Student: The target is a DUF1841 family protein from Bacteroidota.

Target sequence: MNAKEVLKQQFMAIVNNQLREGEPPETALALQRLVGEGYAEADARAMIAQCVAVEIYQVMQNEEPFNLARYLRNLSNLPQTPEES

Starting nanobody, numbered sequentially: QVQLQESGGGLVQAGGSLRLSCAASGSNSSRYAFGWYRQAPGKEREQVAGIVLFLFRIYADSVKGRFTISRDNDTVYLQMNSLKPEDTAVYYCAAGRLLPLRGPPLADYWGQGTQVTVSS

This is the structural model for those sequences.
């Protein structure tokens, strides 16, 4: 398994942990909405995991604090590609 | 540059609970991933839980549903419920800029550890 697939699995595990713990509640809401719009559950989870990845990269890349409002907005805008700025 | 100090370890009966705390001091902690690792006698140190950016949590399969990592400002917590004798180990708080991908755990900073002993 290459490094990109290991990272993808870790981001997916993060999403699964959020759903199990109910925190933040917006993760479950996004999943339910996307499934209701016709996306397969696996695809919806992968889109949510992309939002996690984007936020982690933004903080690491730009040395900026975590931006909760941006993360939650990106979840609500799926399937649109997450905003990076 | 990050200093880590654990507390909250001790002796507990199986089925019981403990809460570990890790006080992190130093600059730029908002960019670090934090984690709890443990090492039982004769075993290699293993990741138990990690938290990135206050919100993104990871867990070892052996503790999912029983342990919860959280972070409040510069304090990282590990809530351990339904403890089993196999959870007996020295628990270390750790900090690093990258999430572990494969192989042994990678962290830039380590605490000195706190003993957790779960009796049957």
């Amino acid at each position: 398994m290459n490094a990109k697939e290991v990272l993808k699995q870790q981001f997916m595990a993060i999403v699964n942990n959020q759903l199990r713990e109910g925190e933040p509640p917006e993760t479950a809401l996004a999943l339910q909405r996307l499934v209701g719009e016709g996306y397969a559950e696996a695809d919806a989870r992968a889109m949510i995991a992309q939002c996690v990845a984007v936020e982690i990269y933004q903080v690491m890349q730009n040395e900026e604090p975590f931006n909760l409002a941006r993360y939650l907005r990106n979840l609500s805008n799926l399937p649109q590609t997450p905003e990076e700025s | 540059q990050v200093q880590l100090q654990e507390s909250g370890g001790g002796l507990v009966q199986a089925g019981g609970s403990l809460r570990l705390s890790c006080a992190a001091s130093g600059s730029n902690s908002s960019r670090y991933a934090f984690g709890w690792y443990r090492q039982a006698p004769g075993k290699e140190r293993e990741q138990v839980a990690g938290i990135v950016l206050f919100l993104f949590r990871i867990y070892a399969d052996s503790v999912k549903g029983r342990f919860t990592i959280s972070r409040d400002n510069d304090t990282v917590y590990l809530q351990m419920n339904s403890l089993k004798p196999e959870d007996t180990a020295v628990y270390y708080c750790a900090a690093g800029r990258l999430l572990p991908l494969r192989g042994p755990p990678l962290a830039d900073y380590w605490g000195q550890g706190t003993q957790v002993t779960v009796s049957s």

Tutor: All structures and binding effects here are predictions from modelled interfaces, not measurements.

Student: What does changing the nanobody's serine 30 to threonine do?

Tutor: It is computed to be neutral. Neither side chain at this CDR1 position keeps steady contact with the target, so the starting design remains the baseline.

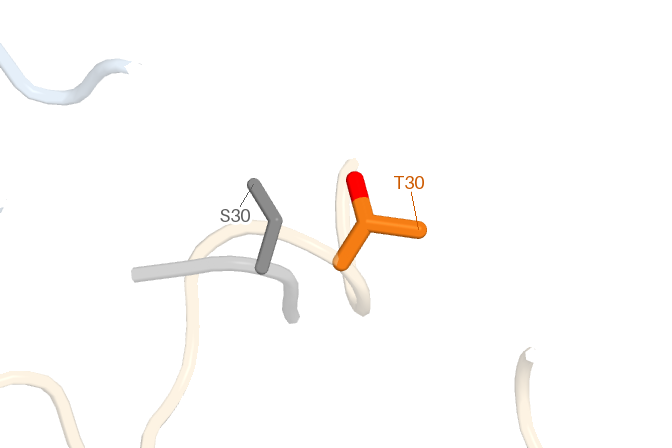
Serine 30 to threonine, with the old side chain gray, the new one orange, and no target residue (blue in other close-ups) near enough to draw. Only one of the repeated predictions is pictured each time, with dashes for its possible hydrogen bonds; only those that persist from model to model count as bonds in the text.

Student: How about isoleucine 58 to tyrosine with leucine 98 to isoleucine?

Tutor: That variant is predicted to destabilize the complex severely. In the baseline, Ile58 in CDR2 rests against the target's Ile14, while Leu98 in CDR3 grazes the target's Met60. The variant has no reliable binding pose. Tyrosine may be too bulky, but the two effects cannot be separated.

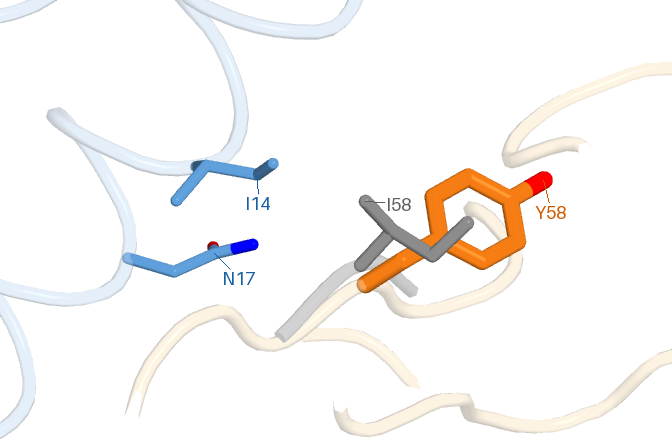
Isoleucine 58 to tyrosine, beside target Ile14 and Asn17.

Student: And phenylalanine 56 to valine with leucine 99 to proline?

Tutor: The pair is computed to be highly unfavorable, with no dependable placement on the target. Phe56 in CDR2 normally nestles among target Ile14, Val52, Glu55, Ile56, Phe66 and Tyr71, whereas Leu99 in CDR3 has no lasting contact. Valine probably underfills that largely hydrophobic pocket, though proline could also distort CDR3.

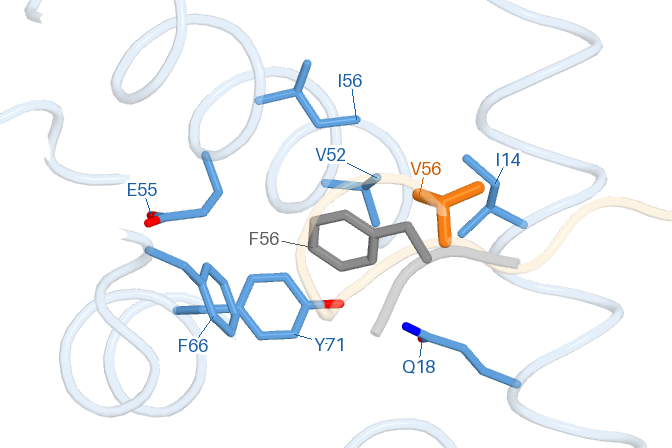
Phenylalanine 56 to valine, laid onto the earlier design's pose among target Ile14, Val52, Ile56, Phe66 and Tyr71.

Student: What about phenylalanine 56 to leucine alone?

Tutor: This is predicted to destabilize the complex greatly, and the nanobody's position becomes uncertain. Leucine is hydrophobic too, so the pocket seems to need the size and flat shape of the ring.

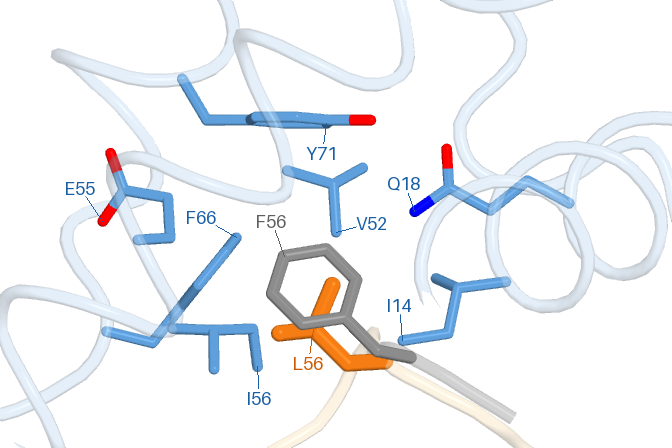
Phenylalanine 56 to leucine, among target Ile14, Val52, Ile56, Phe66 and Tyr71.

Student: Suppose we change arginine 57 to histidine and isoleucine 58 to valine.

Tutor: Together they are computed to be very unfavorable, and no convincing pose emerges. Arg57 in CDR2 makes a salt bridge with target Glu21 and a backbone hydrogen bond to target Asn17. Histidine, shorter and mostly uncharged, would struggle to keep the bridge, while valine trims the side chain against target Ile14. Either could contribute.

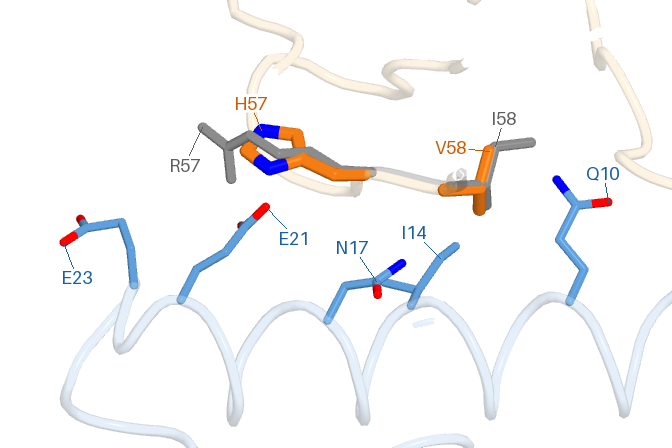
Arginine 57 to histidine and isoleucine 58 to valine, near target Ile14, Asn17 and Glu21.

Student: And arginine 57 to lysine?

Tutor: Lysine is predicted to stabilize the complex, and this variant becomes the baseline. It keeps both the salt bridge to Glu21 and the backbone bond to Asn17, and the nanobody's Leu55 gains a backbone hydrogen bond to target Gln18. Perhaps the slimmer positive side chain lets CDR2 settle more closely.

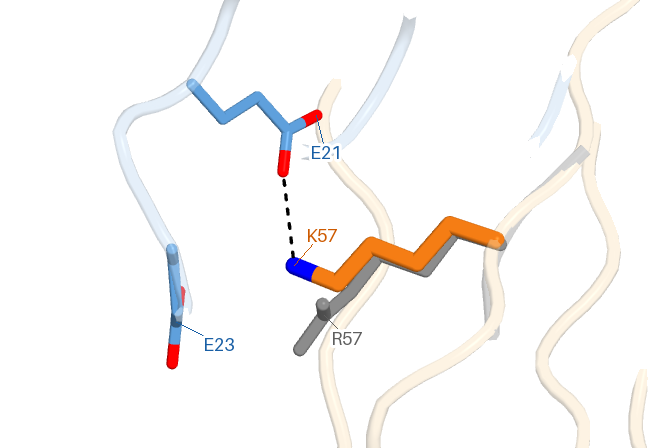
Arginine 57 to lysine, beside target Glu21 and Glu23.

Student: What follows from lysine 57 to glutamine with arginine 102 to tyrosine?

Tutor: The variant is computed to be strongly unfavorable, with no trustworthy pose. Glutamine lacks the charge to form a salt bridge with target Glu21. Arg102 in CDR3 has no steady contact to lose, which makes position 57 the likelier cause, though that is unproven.

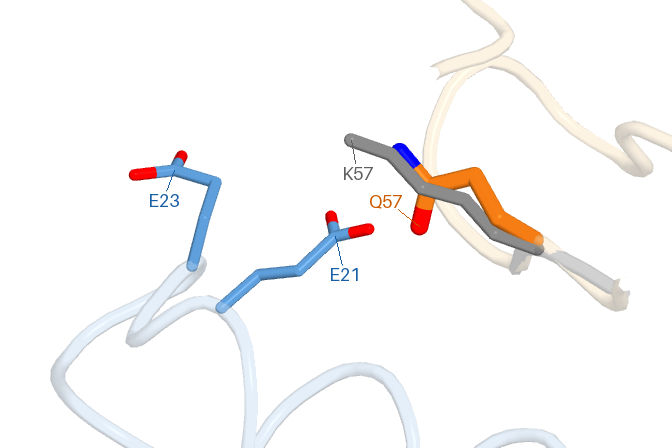
Lysine 57 to glutamine, beside target Glu21 and Glu23.

Student: How does tyrosine 59 to lysine fare?

Tutor: It is predicted to destabilize the complex sharply. Tyr59 in CDR2 lies against target Asn17 and Glu21 and hydrogen-bonds to the latter. With lysine, the binding pose is unresolved. A positive charge near glutamate sounds attractive, but apparently cannot replace the ring and its hydroxyl.

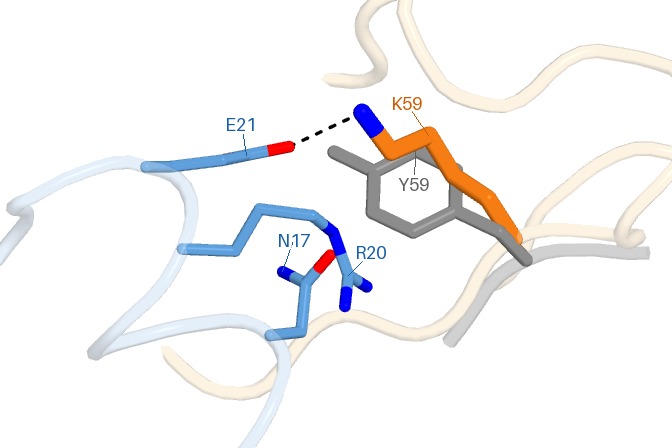
Tyrosine 59 to lysine, near target Asn17, Arg20 and Glu21.

Student: What about phenylalanine 56 to tyrosine with leucine 98 to tyrosine?

Tutor: These are computed to be deeply unfavorable, again without a reliable pose. One adds a polar hydroxyl in the hydrophobic pocket, and the other puts a bulky ring where Leu98 now rests on target Met60. Either might disrupt the fit.

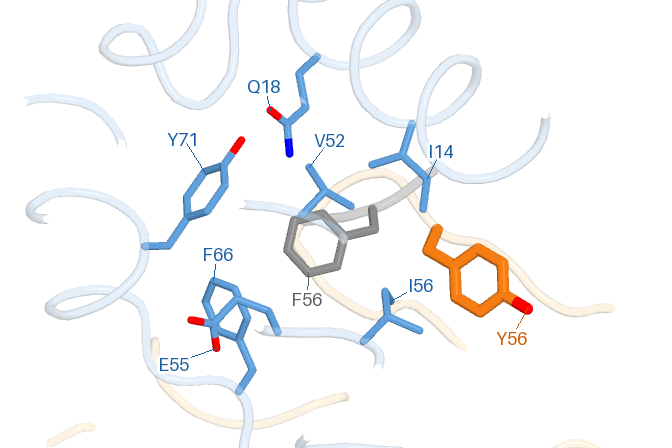
Phenylalanine 56 to tyrosine, among target Ile14, Val52, Ile56, Phe66 and Tyr71.

Student: And valine 52 to phenylalanine with lysine 57 to asparagine?

Tutor: The combination is predicted to destabilize the complex heavily. The nanobody's Val52, in CDR2, sits against target Ile56, but phenylalanine loses that contact and only brushes target Gln10. Asn57 keeps the backbone bond to target Asn17, while the salt bridge to Glu21 becomes a hydrogen bond. Lost packing and lost charge may both matter.

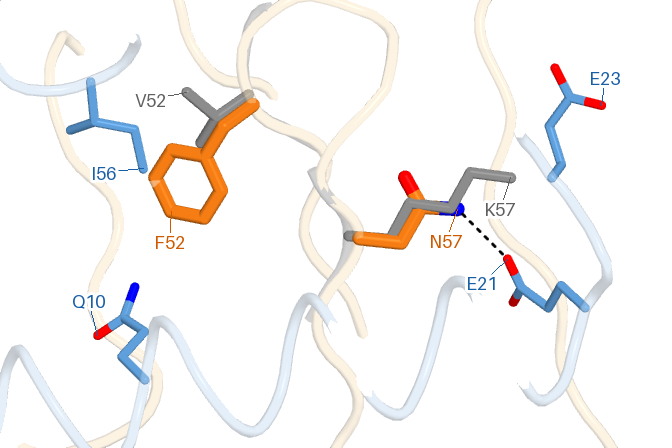
Lysine 57 to asparagine and valine 52 to phenylalanine, with target Gln10, Glu21, Glu23 and Ile56.

Student: What does isoleucine 58 to valine do by itself?

Tutor: It is computed to make little difference, although the pose shifts. Val58 meets target Gln10 and Ala13 as well as Ile14, and the nanobody's Leu98 and Pro100 reach target Leu7 and Val6, respectively. In exchange, Leu55 loses its bond to Gln18, Lys57 its salt bridge, and Tyr59 its packing against Glu21. Gains and losses seem to cancel, and the baseline keeps isoleucine.

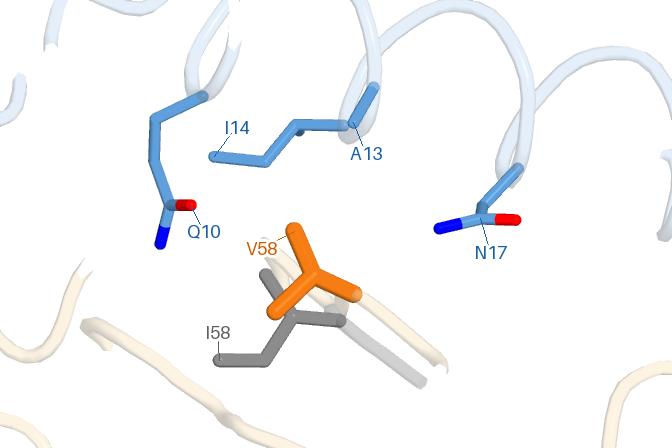
Isoleucine 58 to valine, near target Gln10, Ala13, Ile14 and Asn17.

Student: How about valine 52 to isoleucine with glycine 103 to leucine?

Tutor: This variant is computed to be favorable, so both substitutions join Lys57 in the baseline. Ile52 stays against target Ile56 with a slightly larger hydrophobic side chain. In CDR3, Leu103 lies against target Gln10, where glycine had no stable contact. Extra packing plausibly explains the gain, but neither substitution can be credited alone.

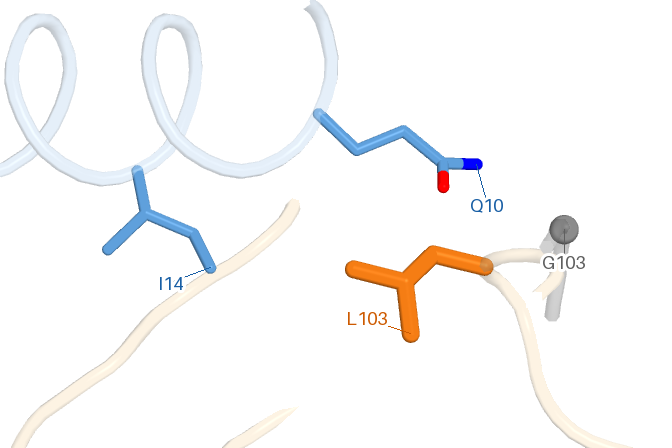
Glycine 103 to leucine, beside target Gln10 and Ile14.

Student: And arginine 102 to leucine?

Tutor: Predicted stability is essentially unchanged. Arg102 now skims target Leu7 and Gln10, while leucine settles against Leu7. That hydrophobic contact brings no clear benefit, so arginine stays.

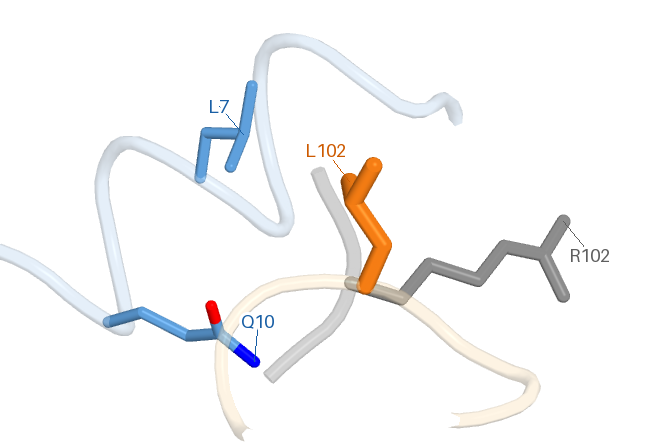
Arginine 102 to leucine, near target Leu7 and Gln10.

Student: What happens with leucine 55 to valine?

Tutor: Valine is predicted to destabilize the complex. Leu55 in CDR2 spans target Pro24, Phe66 and Tyr71. Valine keeps Phe66 and the backbone bond to target Gln18, but seems too short to reach the proline and tyrosine.

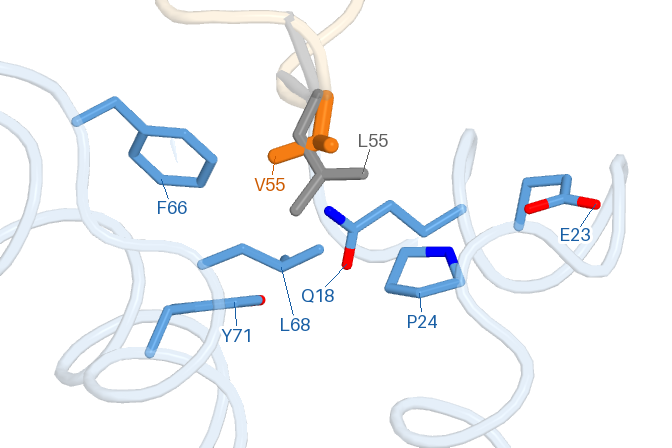
Leucine 55 to valine, near target Gln18, Pro24, Phe66 and Tyr71.

Student: What if leucine 55 to valine comes with alanine 107 to glycine?

Tutor: That is also computed to be unfavorable. Val55 again loses target Pro24 and Tyr71, and position 107 in CDR3 has no persistent contact either way. Valine alone is enough to account for the result.

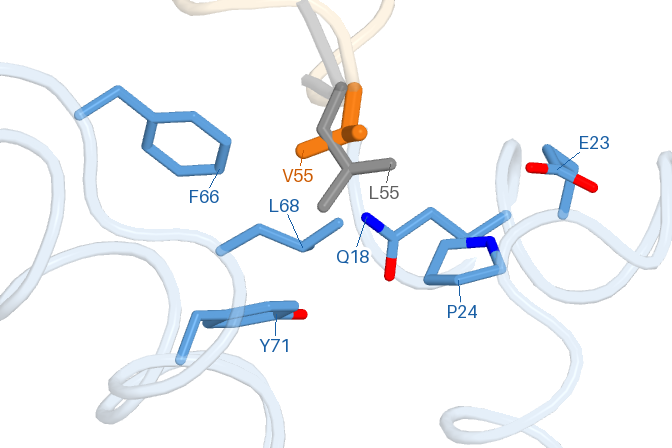
Leucine 55 to valine in this paired variant, with target Gln18, Pro24, Phe66 and Tyr71.

Student: And phenylalanine 56 to glycine with arginine 102 to leucine?

Tutor: The pair is predicted to destabilize the complex drastically, leaving no credible pose. Leu102 alone is neutral on this baseline, which points to Gly56. With no side chain, it would leave the pocket empty and the loop more flexible.

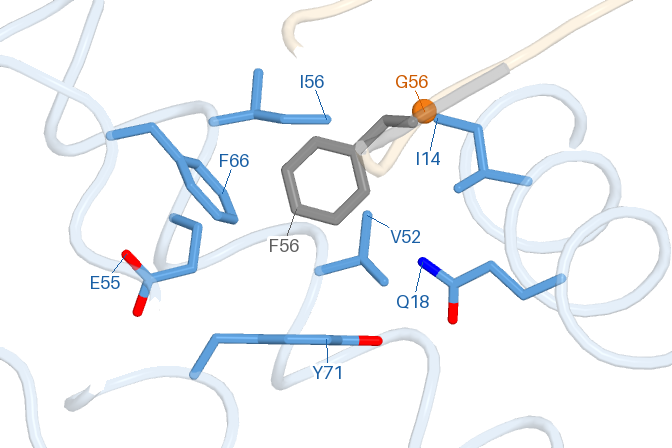
Phenylalanine 56 to glycine, among target Ile14, Val52, Ile56, Phe66 and Tyr71.

Student: How does phenylalanine 56 to leucine behave on the present baseline?

Tutor: It is still computed to be strongly unfavorable, but here there is a pose to inspect. Leucine keeps target Ile14, Val52 and Ile56 while losing Glu55, Phe66 and Tyr71. Nearby, the nanobody's Leu53 trades target Ile56 for Glu55, and Leu55 trades Tyr71 for Glu23. The phenylalanine ring appears both to engage the target's aromatic residues and to position its own neighbors.

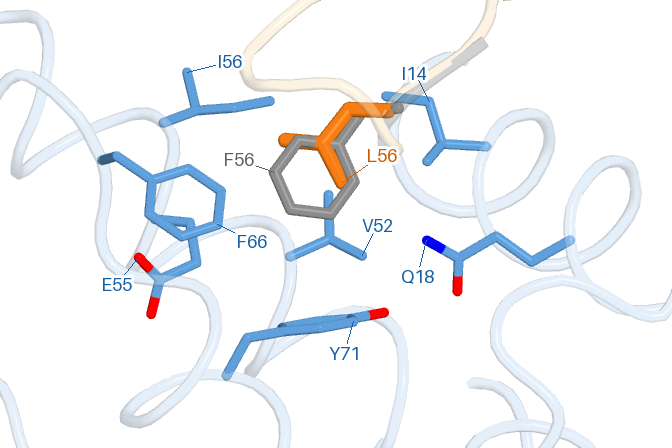
Phenylalanine 56 to leucine, with target Ile14, Val52, Glu55, Ile56, Phe66 and Tyr71.

Student: What about arginine 102 to histidine?

Tutor: The computed effect is negligible, so the baseline stands. Histidine just grazes target Leu7, the faint contact with Gln10 disappears, and the nanobody's Pro100 picks up target Met60. Position 102 looks peripheral.

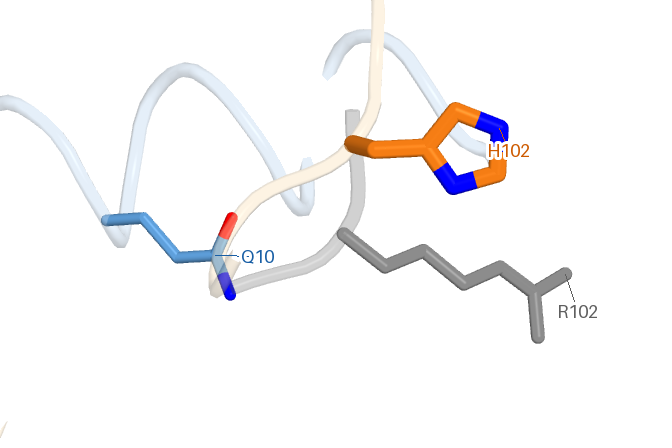
Arginine 102 to histidine, near target Gln10.

Student: And leucine 55 to valine with leucine 101 to methionine?

Tutor: This variant is predicted to destabilize the complex. Val55 once more misses target Pro24 and Tyr71. In CDR3, Leu101 lightly touches target Leu7, Gln10, Phe11 and Tyr57, whereas methionine skims Ala3 and Leu7, evidently without making up for valine.

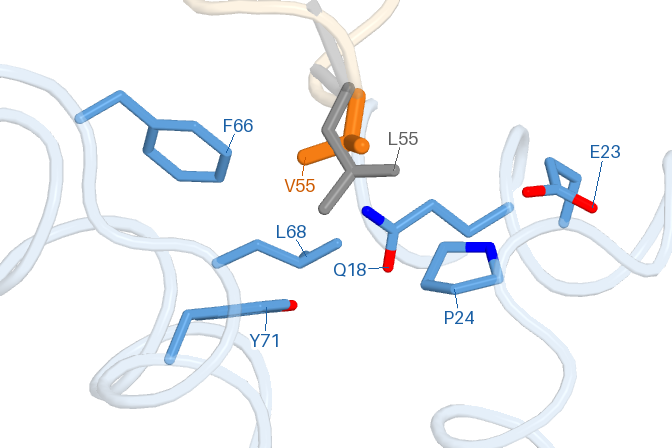
Leucine 55 to valine, shown against target Gln18, Pro24, Phe66 and Tyr71.

Student: Which design comes out best overall?

Tutor: The one carrying arginine 57 to lysine, valine 52 to isoleucine and glycine 103 to leucine. It is computed to be far more favorable than the start, with a confidently predicted interface.

Final sequence: QVQLQESGGGLVQAGGSLRLSCAASGSNSSRYAFGWYRQAPGKEREQVAGIILFLFKIYADSVKGRFTISRDNDTVYLQMNSLKPEDTAVYYCAAGRLLPLRLPPLADYWGQGTQVTVSS

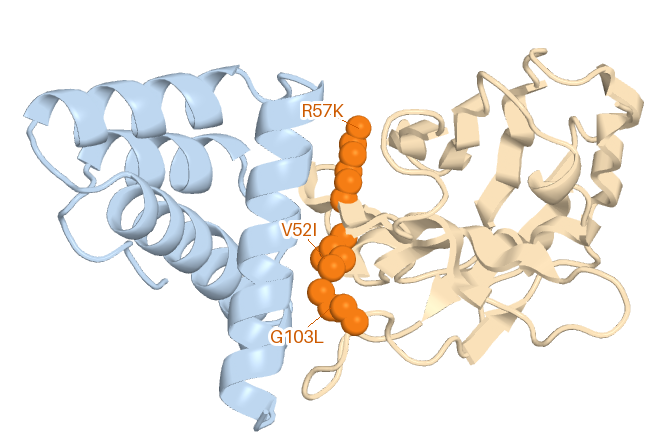
The whole final complex, with the target pale blue, the nanobody pale orange, and side chains that differ from the start as orange spheres.

Student: What does this target want from a binder?

Tutor: The predictions favor an interface carried by CDR2. Phenylalanine at 56 fills the pocket lined by target Ile14, Val52, Ile56, Phe66 and Tyr71, and leucine at 55 reaches Pro24 and Tyr71. Aliphatic residues at 52 and 53 cover target Ile56, and isoleucine or valine at 58 covers Ile14. Toward target Asn17 and Glu21, the preference is for a positive residue at 57, lysine over arginine, and tyrosine at 59.

Around that core, the nanobody's Arg31 pairs with target Glu63, framework Lys64 rests on Arg20, and Leu98 and Leu103 meet Met60 and Gln10, respectively. Positions 30 and 102 tolerate the substitutions made there singly.

The predictions argue against shrinking 55 or 56, or replacing Tyr59 with lysine. Uncharged residues at 57 and aromatic rings at 52, 58 or 98 also look risky, though that evidence comes only from paired substitutions.